Substitutions in a nanobody against a Burkholderia GYD domain-containing protein

Our target is a GYD domain-containing protein from Burkholderia: MPTFVMLTRLSPDAVRTPEKLAELEHHAVHRLQKTCGQIEWLHNFALMGPHDYLDIFTAPDLDTAFRVSASMRTLGHASVEVFPAVEWKAFKALVASLD

Our starting binder is this nanobody, numbered sequentially along its chain: QVKLQQSGGGLVQPGGSLRLSCAASESFFGPRFMGWYRQAPGNQRELVATIDNRGEANYADSVKGRFTISRDNAKNTVYLQMNNLEPGDTAVYYCNLFRTEEVLLFMAYWGQGTQVTVSS

The two are predicted to dock like this:
């Protein structure tokens, strides 16, 4: 299955209104439950830079990865960037095949 | 580290019943669901039934009216009662916990899986 890298940056408002956040997270949990069975989380990291989280997952197709991104982005308390990715070894093999 | 311990499953004839259980190693607060996904060979893992932290259940259309999910919060355990089983219900059933870990950070935890076989 294709690999995706997800970077999450929380809005400052996400930590200031805990009751409102709990309702948004309840909604997000329900949005993601169907998609949850189609993805596998390979790594989850907290970051020290401008982003708060780095998550690496596999999904069967772009539509599934986009559902993850959209489920988070439309909540309004985080920005989410999702990148298709390949392992370095696979990328080098691709480059060698270009010739 | 959250662990999910599954029990139940096995071989049953069409029209029979089975009960699955899944116990979480710890209690926790906040938005979450627990439930069951299943996977037959050559297929993707699909949702069967889930129950959230407020007690609201969600079922796949293929199991509505035949399967019932319930929970015991004191034991951190969910149960799936499966009635009127059909050969199409044959799969490995995985318990799942999906919850918040941090602000807008979600994690999935999976049980070891249990085989359910409905033989004709």

Every structure and outcome here comes from computer prediction, and none from an experiment.

We begin with Phe33Glu/Phe98Trp. The binder's Phe33, in CDR1, lies against target Val29, Gln33 and Cys36, and its Phe98, in CDR3, against target Val29, Leu32 and Cys36. Here's my read: probably a large loss in predicted affinity against the starting design, our running best. No reliable binding arrangement emerges. A charge beside this largely nonpolar helix face may be costly, though I can't separate that from the bulkier tryptophan.

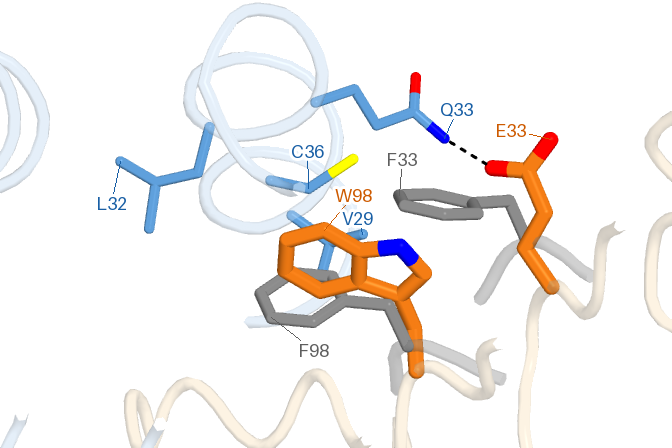
Phe33Glu/Phe98Trp, with old side chains gray, new ones orange, and target Val29, Leu32, Gln33 and Cys36 blue. Dashes in these pictures mark polar contacts in a single prediction; the discussion ignores those that don't recur across predictions.

Next is Glu102Gly/Leu104Ile, in CDR3. Glu102 grazes target Glu25 and Tyr53. Leu104 nestles among target Leu10, Leu21, Met72 and His77, with a backbone hydrogen bond to Glu25. This variant is predicted to show much weaker binding than the running best. Its placement is uncertain, but isoleucine branches closer to the backbone and may fit poorly, while glycine may slacken the loop.

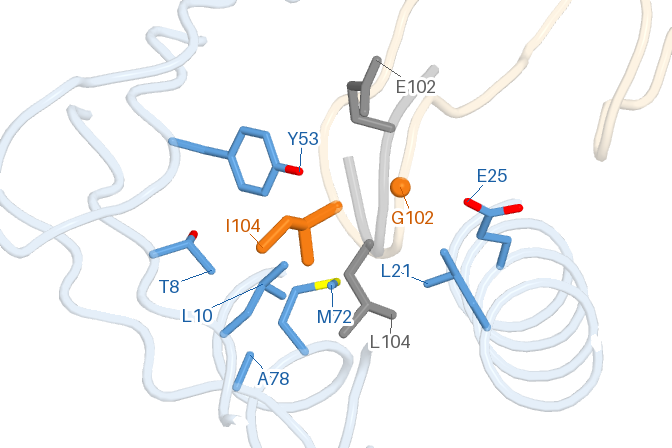
Glu102Gly/Leu104Ile near target Leu10, Leu21, Glu25, Tyr53 and Met72.

Leu104Val/Leu105Ile changes that same leucine and its neighbour, which rests on target Tyr53. The pair is predicted to reduce affinity sharply, leaving no trustworthy contacts to inspect. Both positions stay hydrophobic, so I suspect that shape and reach matter here.

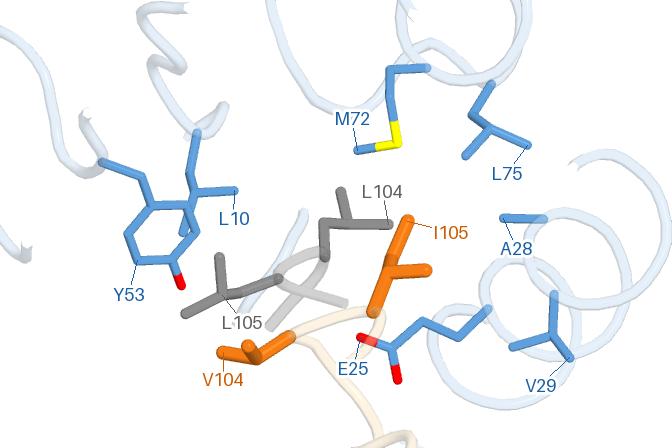
Leu104Val/Leu105Ile, overlaid on the earlier pose, near target Leu10, Tyr53 and Met72.

Now the binder is altered by Asn58His/Phe106Leu. Asn58, in CDR2, hydrogen-bonds to target Gln33, and Phe106, in CDR3, sits against target Glu25, Ala28, Val29 and Met72. Its predicted grip is greatly loosened. The complex is too uncertain to read, and a disturbed hydrogen bond, the missing ring or both could be responsible.

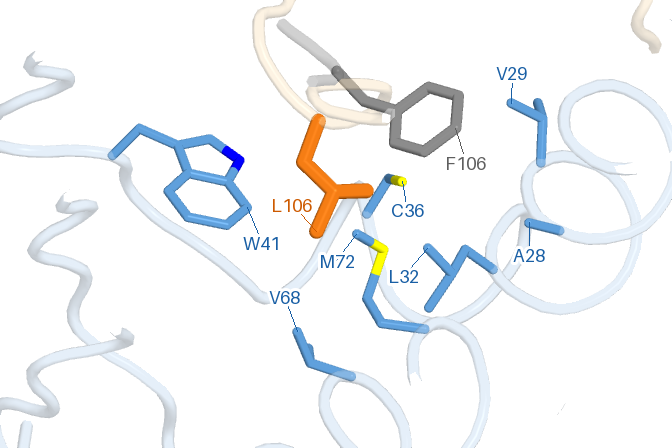
Phe106Leu near target Ala28, Val29, Leu32, Trp41 and Met72.

Leu105Thr/Phe106Ile changes the leucine on target Tyr53 and the ring beside target Met72. Afterwards, the binder is expected to hold on far more loosely than the running best does, with no clear position. Two adjacent beta-branched residues may distort this stretch of CDR3.

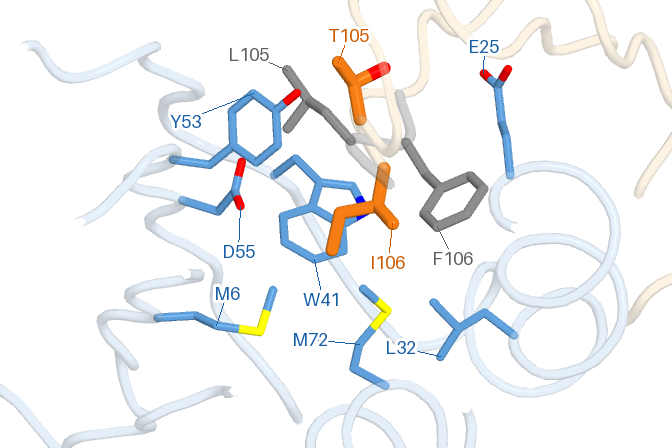
Leu105Thr/Phe106Ile near target Trp41, Tyr53, Asp55 and Met72.

Val103His/Phe106Trp enlarges that ring and replaces a CDR3 valine that touches target Leu10 and Leu21 and makes a backbone hydrogen bond to Tyr53. Predicted binding is much weaker. I have no dependable structure, but either larger side chain could crowd its hydrophobic surroundings.

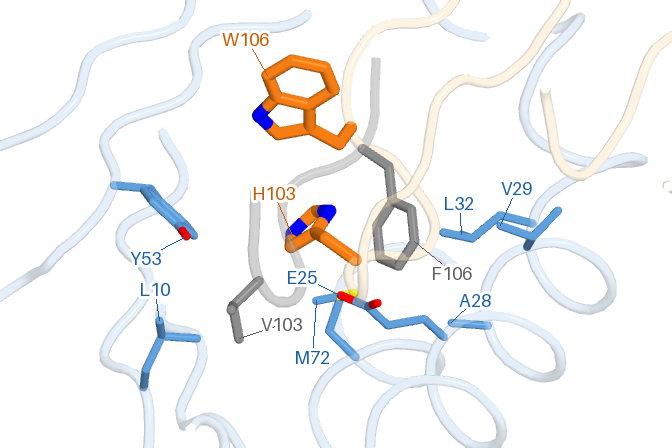
Val103His/Phe106Trp, overlaid on the earlier pose, near target Leu10, Val29, Tyr53 and Met72.

Leu105Gly/Phe106Val returns to the residues against target Tyr53 and Met72. My read is a steep loss in predicted affinity. The binder finds no convincing seat, perhaps because both substitutions remove packing surface and glycine adds flexibility.

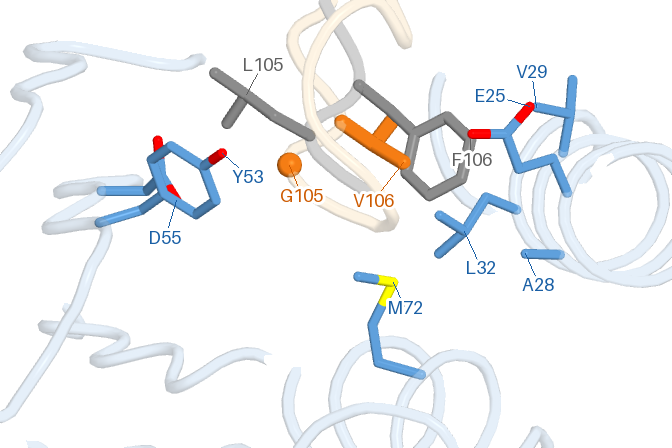
Leu105Gly/Phe106Val near target Ala28, Val29, Tyr53 and Met72.

Consider Pro31Leu/Ala108Gly. Pro31, in CDR1, leans on target Glu25 and His26, while Ala108, in CDR3, just brushes target Cys36 and Trp41. The variant is expected to bind far more weakly than the running best. Its contacts are unresolved, but both substitutions free the backbone, which could make the loops costlier to order.

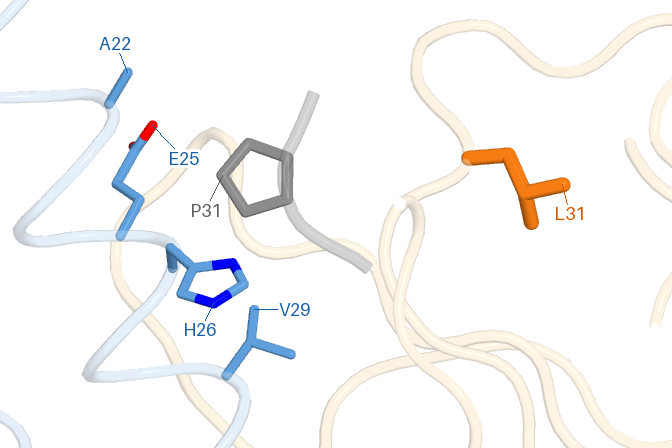
Pro31Leu, overlaid on the earlier pose, near target Ala22, Glu25, His26 and Val29.

Phe33Leu/Phe106Ile replaces two binder rings that both touch target Val29. These substitutions greatly reduce predicted affinity, and no reliable complex results. Smaller aliphatic side chains may cover the helix less well, though I can't apportion the effect.

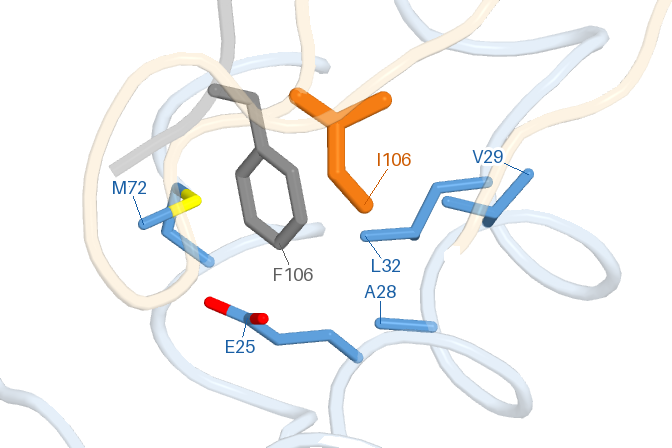
Phe106Ile near target Glu25, Ala28, Val29, Leu32 and Met72.

The binder is next altered by Asn96Ile/Leu104Val. Asn96, at the base of CDR3, hardly reaches target Cys36, and Leu104 occupies the patch around target Leu10. The modelled grip is loosened drastically, with no credible placement. Valine at 104 has now appeared twice with this result, hinting that it is too short or awkwardly branched.

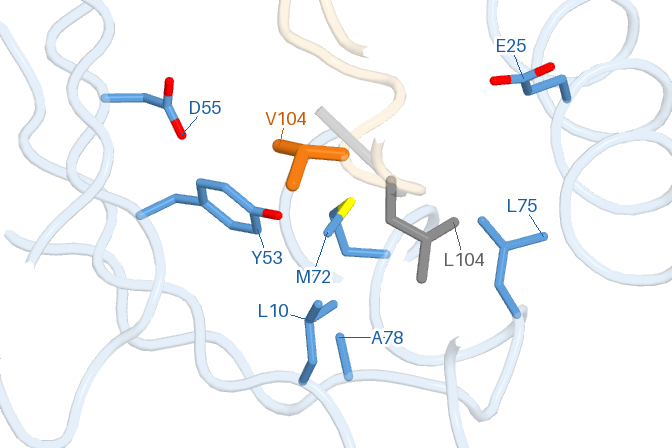
Leu104Val near target Leu10, Glu25, Met72, Leu75 and Ala78.

Asn53Gly/Leu104Gln changes that leucine again, along with a CDR2 asparagine that skims target His26. The binder is then predicted to hold on much more loosely than the running best, still the starting design. The geometry is uncertain, but a polar amide would plausibly be unwelcome among the target's leucines and methionine.

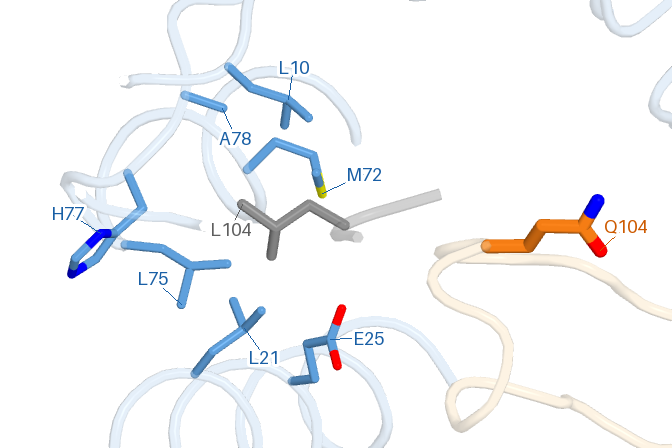
Leu104Gln, overlaid on the earlier pose, near target Leu10, Leu21, Met72 and His77.

Asn53Glu/Leu105Gln changes the asparagine near target His26 and the leucine on target Tyr53. Predicted binding is stronger, and this becomes the running best, with both substitutions carried forward. Binder Glu53 now hydrogen-bonds to target His26, while Gln105 keeps the contact with target Tyr53. Glutamate's extra reach may turn a glancing contact into a useful one, and glutamine can lie along a ring while offering a polar tip. Either could supply the gain.

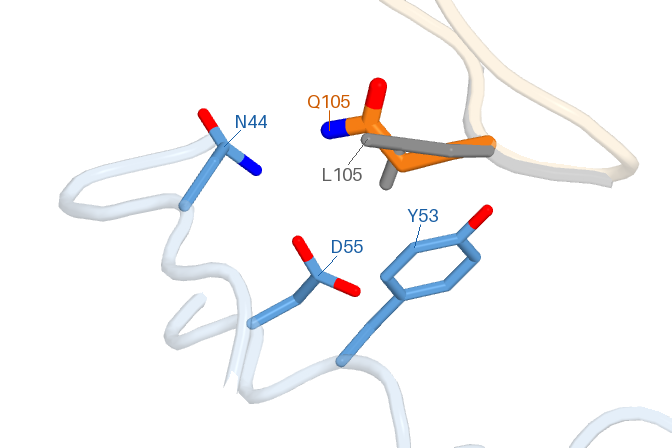
Leu105Gln near target Asn44, Tyr53 and Asp55.

Now take Arg32Lys/Phe33Arg, in CDR1. Arg32 only grazes target Val29, while Phe33 covers target Val29, Gln33 and Cys36. Here's my read: probably a large loss in predicted affinity. No dependable arrangement appears. Both charges at binder position 33 have now accompanied large losses, suggesting a preference for a nonpolar residue, although neither came alone.

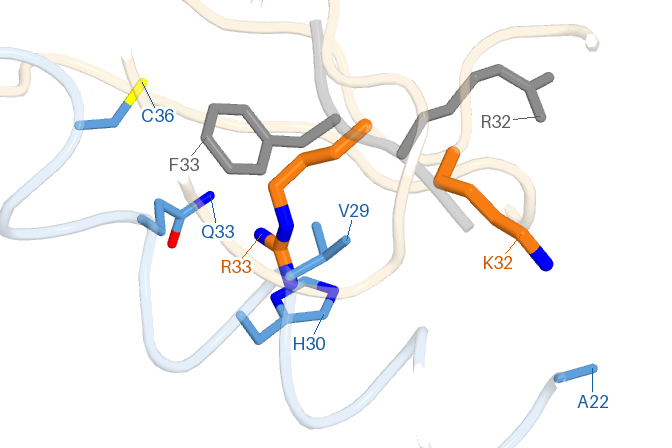
Arg32Lys/Phe33Arg, overlaid on the earlier pose, near target Val29, His30, Gln33 and Cys36.

Glu102Ala/Val103Pro takes us back to CDR3. Glu102 brushes target Glu25 and Tyr53, and Val103 now touches target Leu10, Val15 and Leu21. This variant is predicted to show stronger binding than the running best, and takes its place with both substitutions kept. Ala102 settles on target Tyr53. Pro103 gives up target Leu10 but retains Val15, Leu21 and the backbone hydrogen bond to Tyr53.

Elsewhere, binder Arg45 gains a salt bridge with target Glu40, Tyr37 reaches target Cys36 and Phe98 reaches target Trp41, while Leu47 leaves target Gln33 and Leu104 leaves target His77. Proline may preshape the loop, and alanine may relieve repulsion from target Glu25.

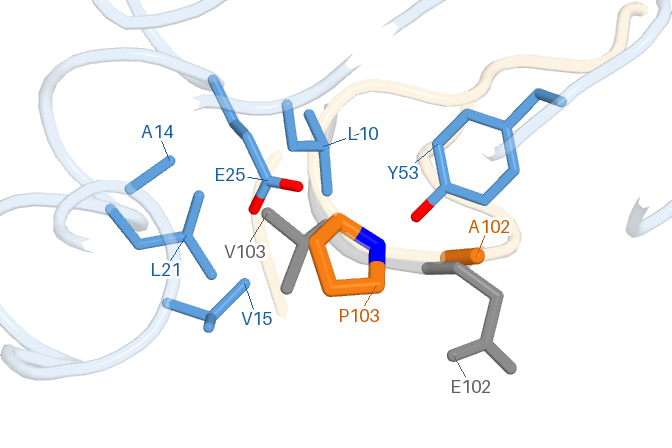
Glu102Ala/Val103Pro near target Leu10, Val15, Leu21, Glu25 and Tyr53.

Next comes Arg54Tyr/Met107Gly. Arg54, in CDR2, forms a salt bridge with target Glu23 and touches His26. Met107, in CDR3, lies on target Trp41 and His43. The pair is predicted to reduce affinity. Tyr54 keeps the histidine contact without the salt bridge, and Gly107 scarcely reaches the tryptophan. Those losses probably outweigh gains elsewhere, including a hydrogen bond from binder Trp110 to the backbone of target Ile39.

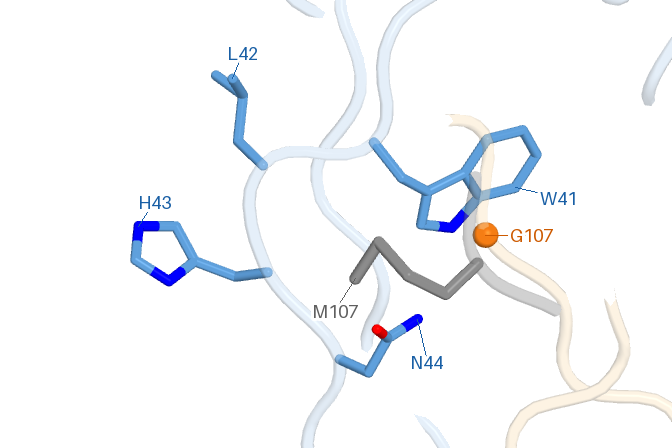
Met107Gly near target Trp41, Leu42, His43 and Asn44.

The binder is now altered by Arg32Leu/Phe98Trp. Arg32 skims target Val29, and Phe98 sits among target Val29, Leu32, Cys36 and Trp41. The predicted grip is loosened. The new leucine makes no consistent contact, and Trp98 retains only target Leu32 and Cys36. The larger ring may fit less snugly, though losing the arginine may also matter.

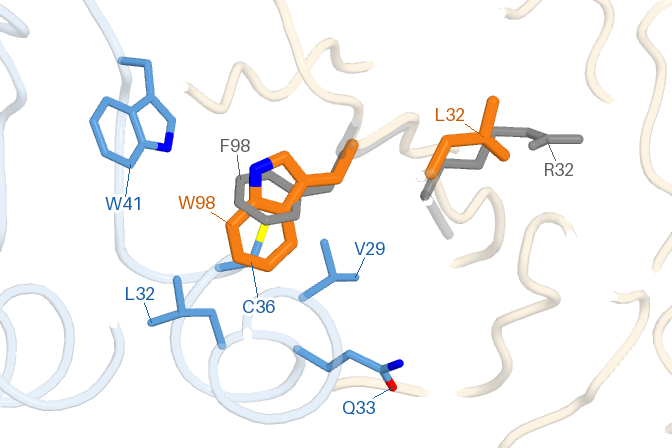
Arg32Leu/Phe98Trp near target Val29, Leu32, Cys36 and Trp41.

Phe33Val/Phe98Trp changes the two rings that share target Val29 and Cys36. Afterwards, the binder is expected to hold on more loosely than the running best does. Val33 touches target Val29, His30 and Gln33, and Trp98 touches target Val29, Leu32, Gln33 and Trp41. Both lose target Cys36, as does binder Tyr37, so uncovering that end of the helix may be the cost.

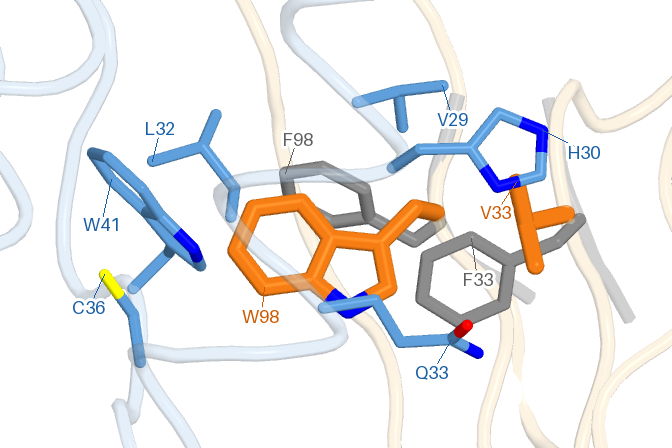
Phe33Val/Phe98Trp near target Val29, His30, Gln33, Cys36 and Trp41.

Consider Arg99Ile/Phe106Leu, in CDR3. Arg99 has no stable partner on the target. Phe106 touches target Ala28, Val29 and Met72, with a backbone hydrogen bond to Asn44. Predicted binding is about the same, and the running best stays. Leu106 meets target Trp41 and Met72 and keeps the backbone bond, Ile99 grazes target Val29, and binder Thr100 gains a hydrogen bond to target Glu25. Leucine can apparently serve here, so its earlier result may reflect Asn58His or the different surrounding sequence.

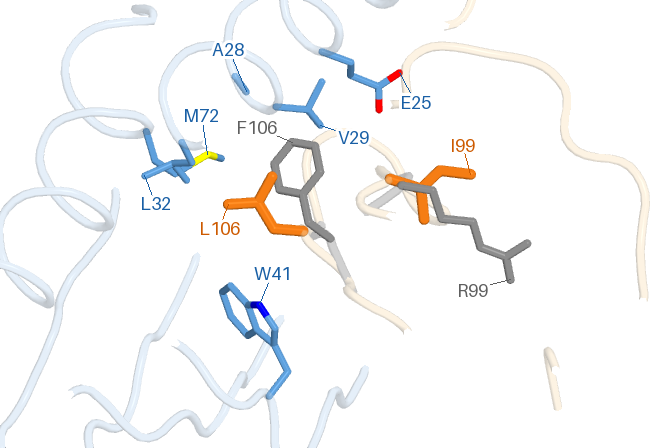
Arg99Ile/Phe106Leu near target Glu25, Ala28, Val29, Trp41 and Met72.

Phe98His/Pro103Val changes the ring among target Val29, Leu32, Cys36 and Trp41, and the proline on target Val15 and Leu21. My read is a large loss in predicted affinity. His98 keeps only target Cys36, and binder Asn58 loses its hydrogen bond to target Gln33. Val103 keeps the proline's contacts and regains target Leu10. I therefore suspect the polar histidine most, though a less rigid loop may contribute.

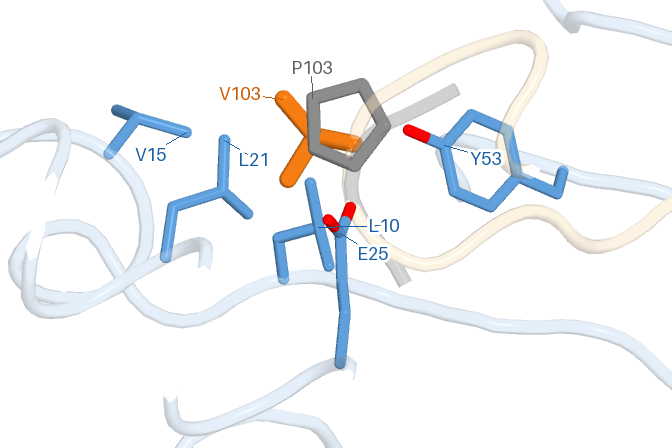
Pro103Val near target Leu10, Val15, Leu21, Glu25 and Tyr53.

The overall best design carries Asn53Glu/Glu102Ala/Val103Pro/Leu105Gln: QVKLQQSGGGLVQPGGSLRLSCAASESFFGPRFMGWYRQAPGNQRELVATIDERGEANYADSVKGRFTISRDNAKNTVYLQMNNLEPGDTAVYYCNLFRTEAPLQFMAYWGQGTQVTVSS

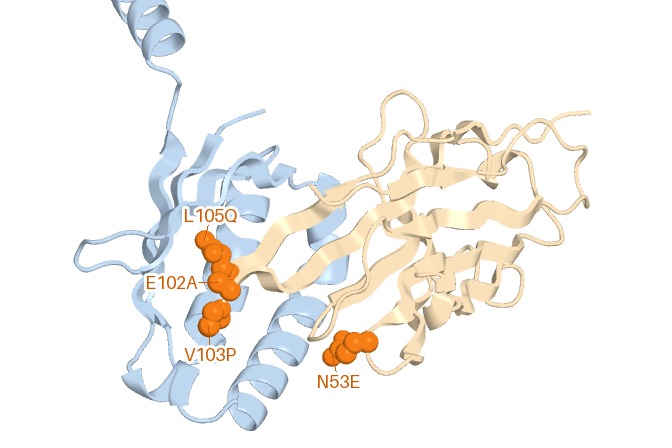
The whole complex, with the target pale blue, the binder pale orange and side chains that differ from the start as orange spheres.

This design is predicted to bind far better than the start, with moderate confidence in the modelled interface. Since substitutions always came in pairs, preferences at single positions remain inferences.

So what does this target want? The predictions favor a well-fitted hydrophobic centre: binder Phe33 and Phe98 on the target helix from Val29 to Cys36, Leu104 against target Leu10, and Met107 on target Trp41 and His43. Binder position 106, beside target Met72, suits phenylalanine, with leucine tolerated in one setting. The predictions also favor a small Ala102 and a rigid Pro103, with Gln105 lying on target Tyr53 and, in the best design, hydrogen-bonding to target Asp55.

Around that centre they favor matched polar partners: binder Glu53 with target His26, Arg54 with target Glu23, Asn58 with target Gln33, and Arg45 with target Glu40. On the binder, they argue against charge at 33, tryptophan or histidine at 98, beta-branched residues at 104 or 106, a polar residue at 104, and glycine in the contacting loops.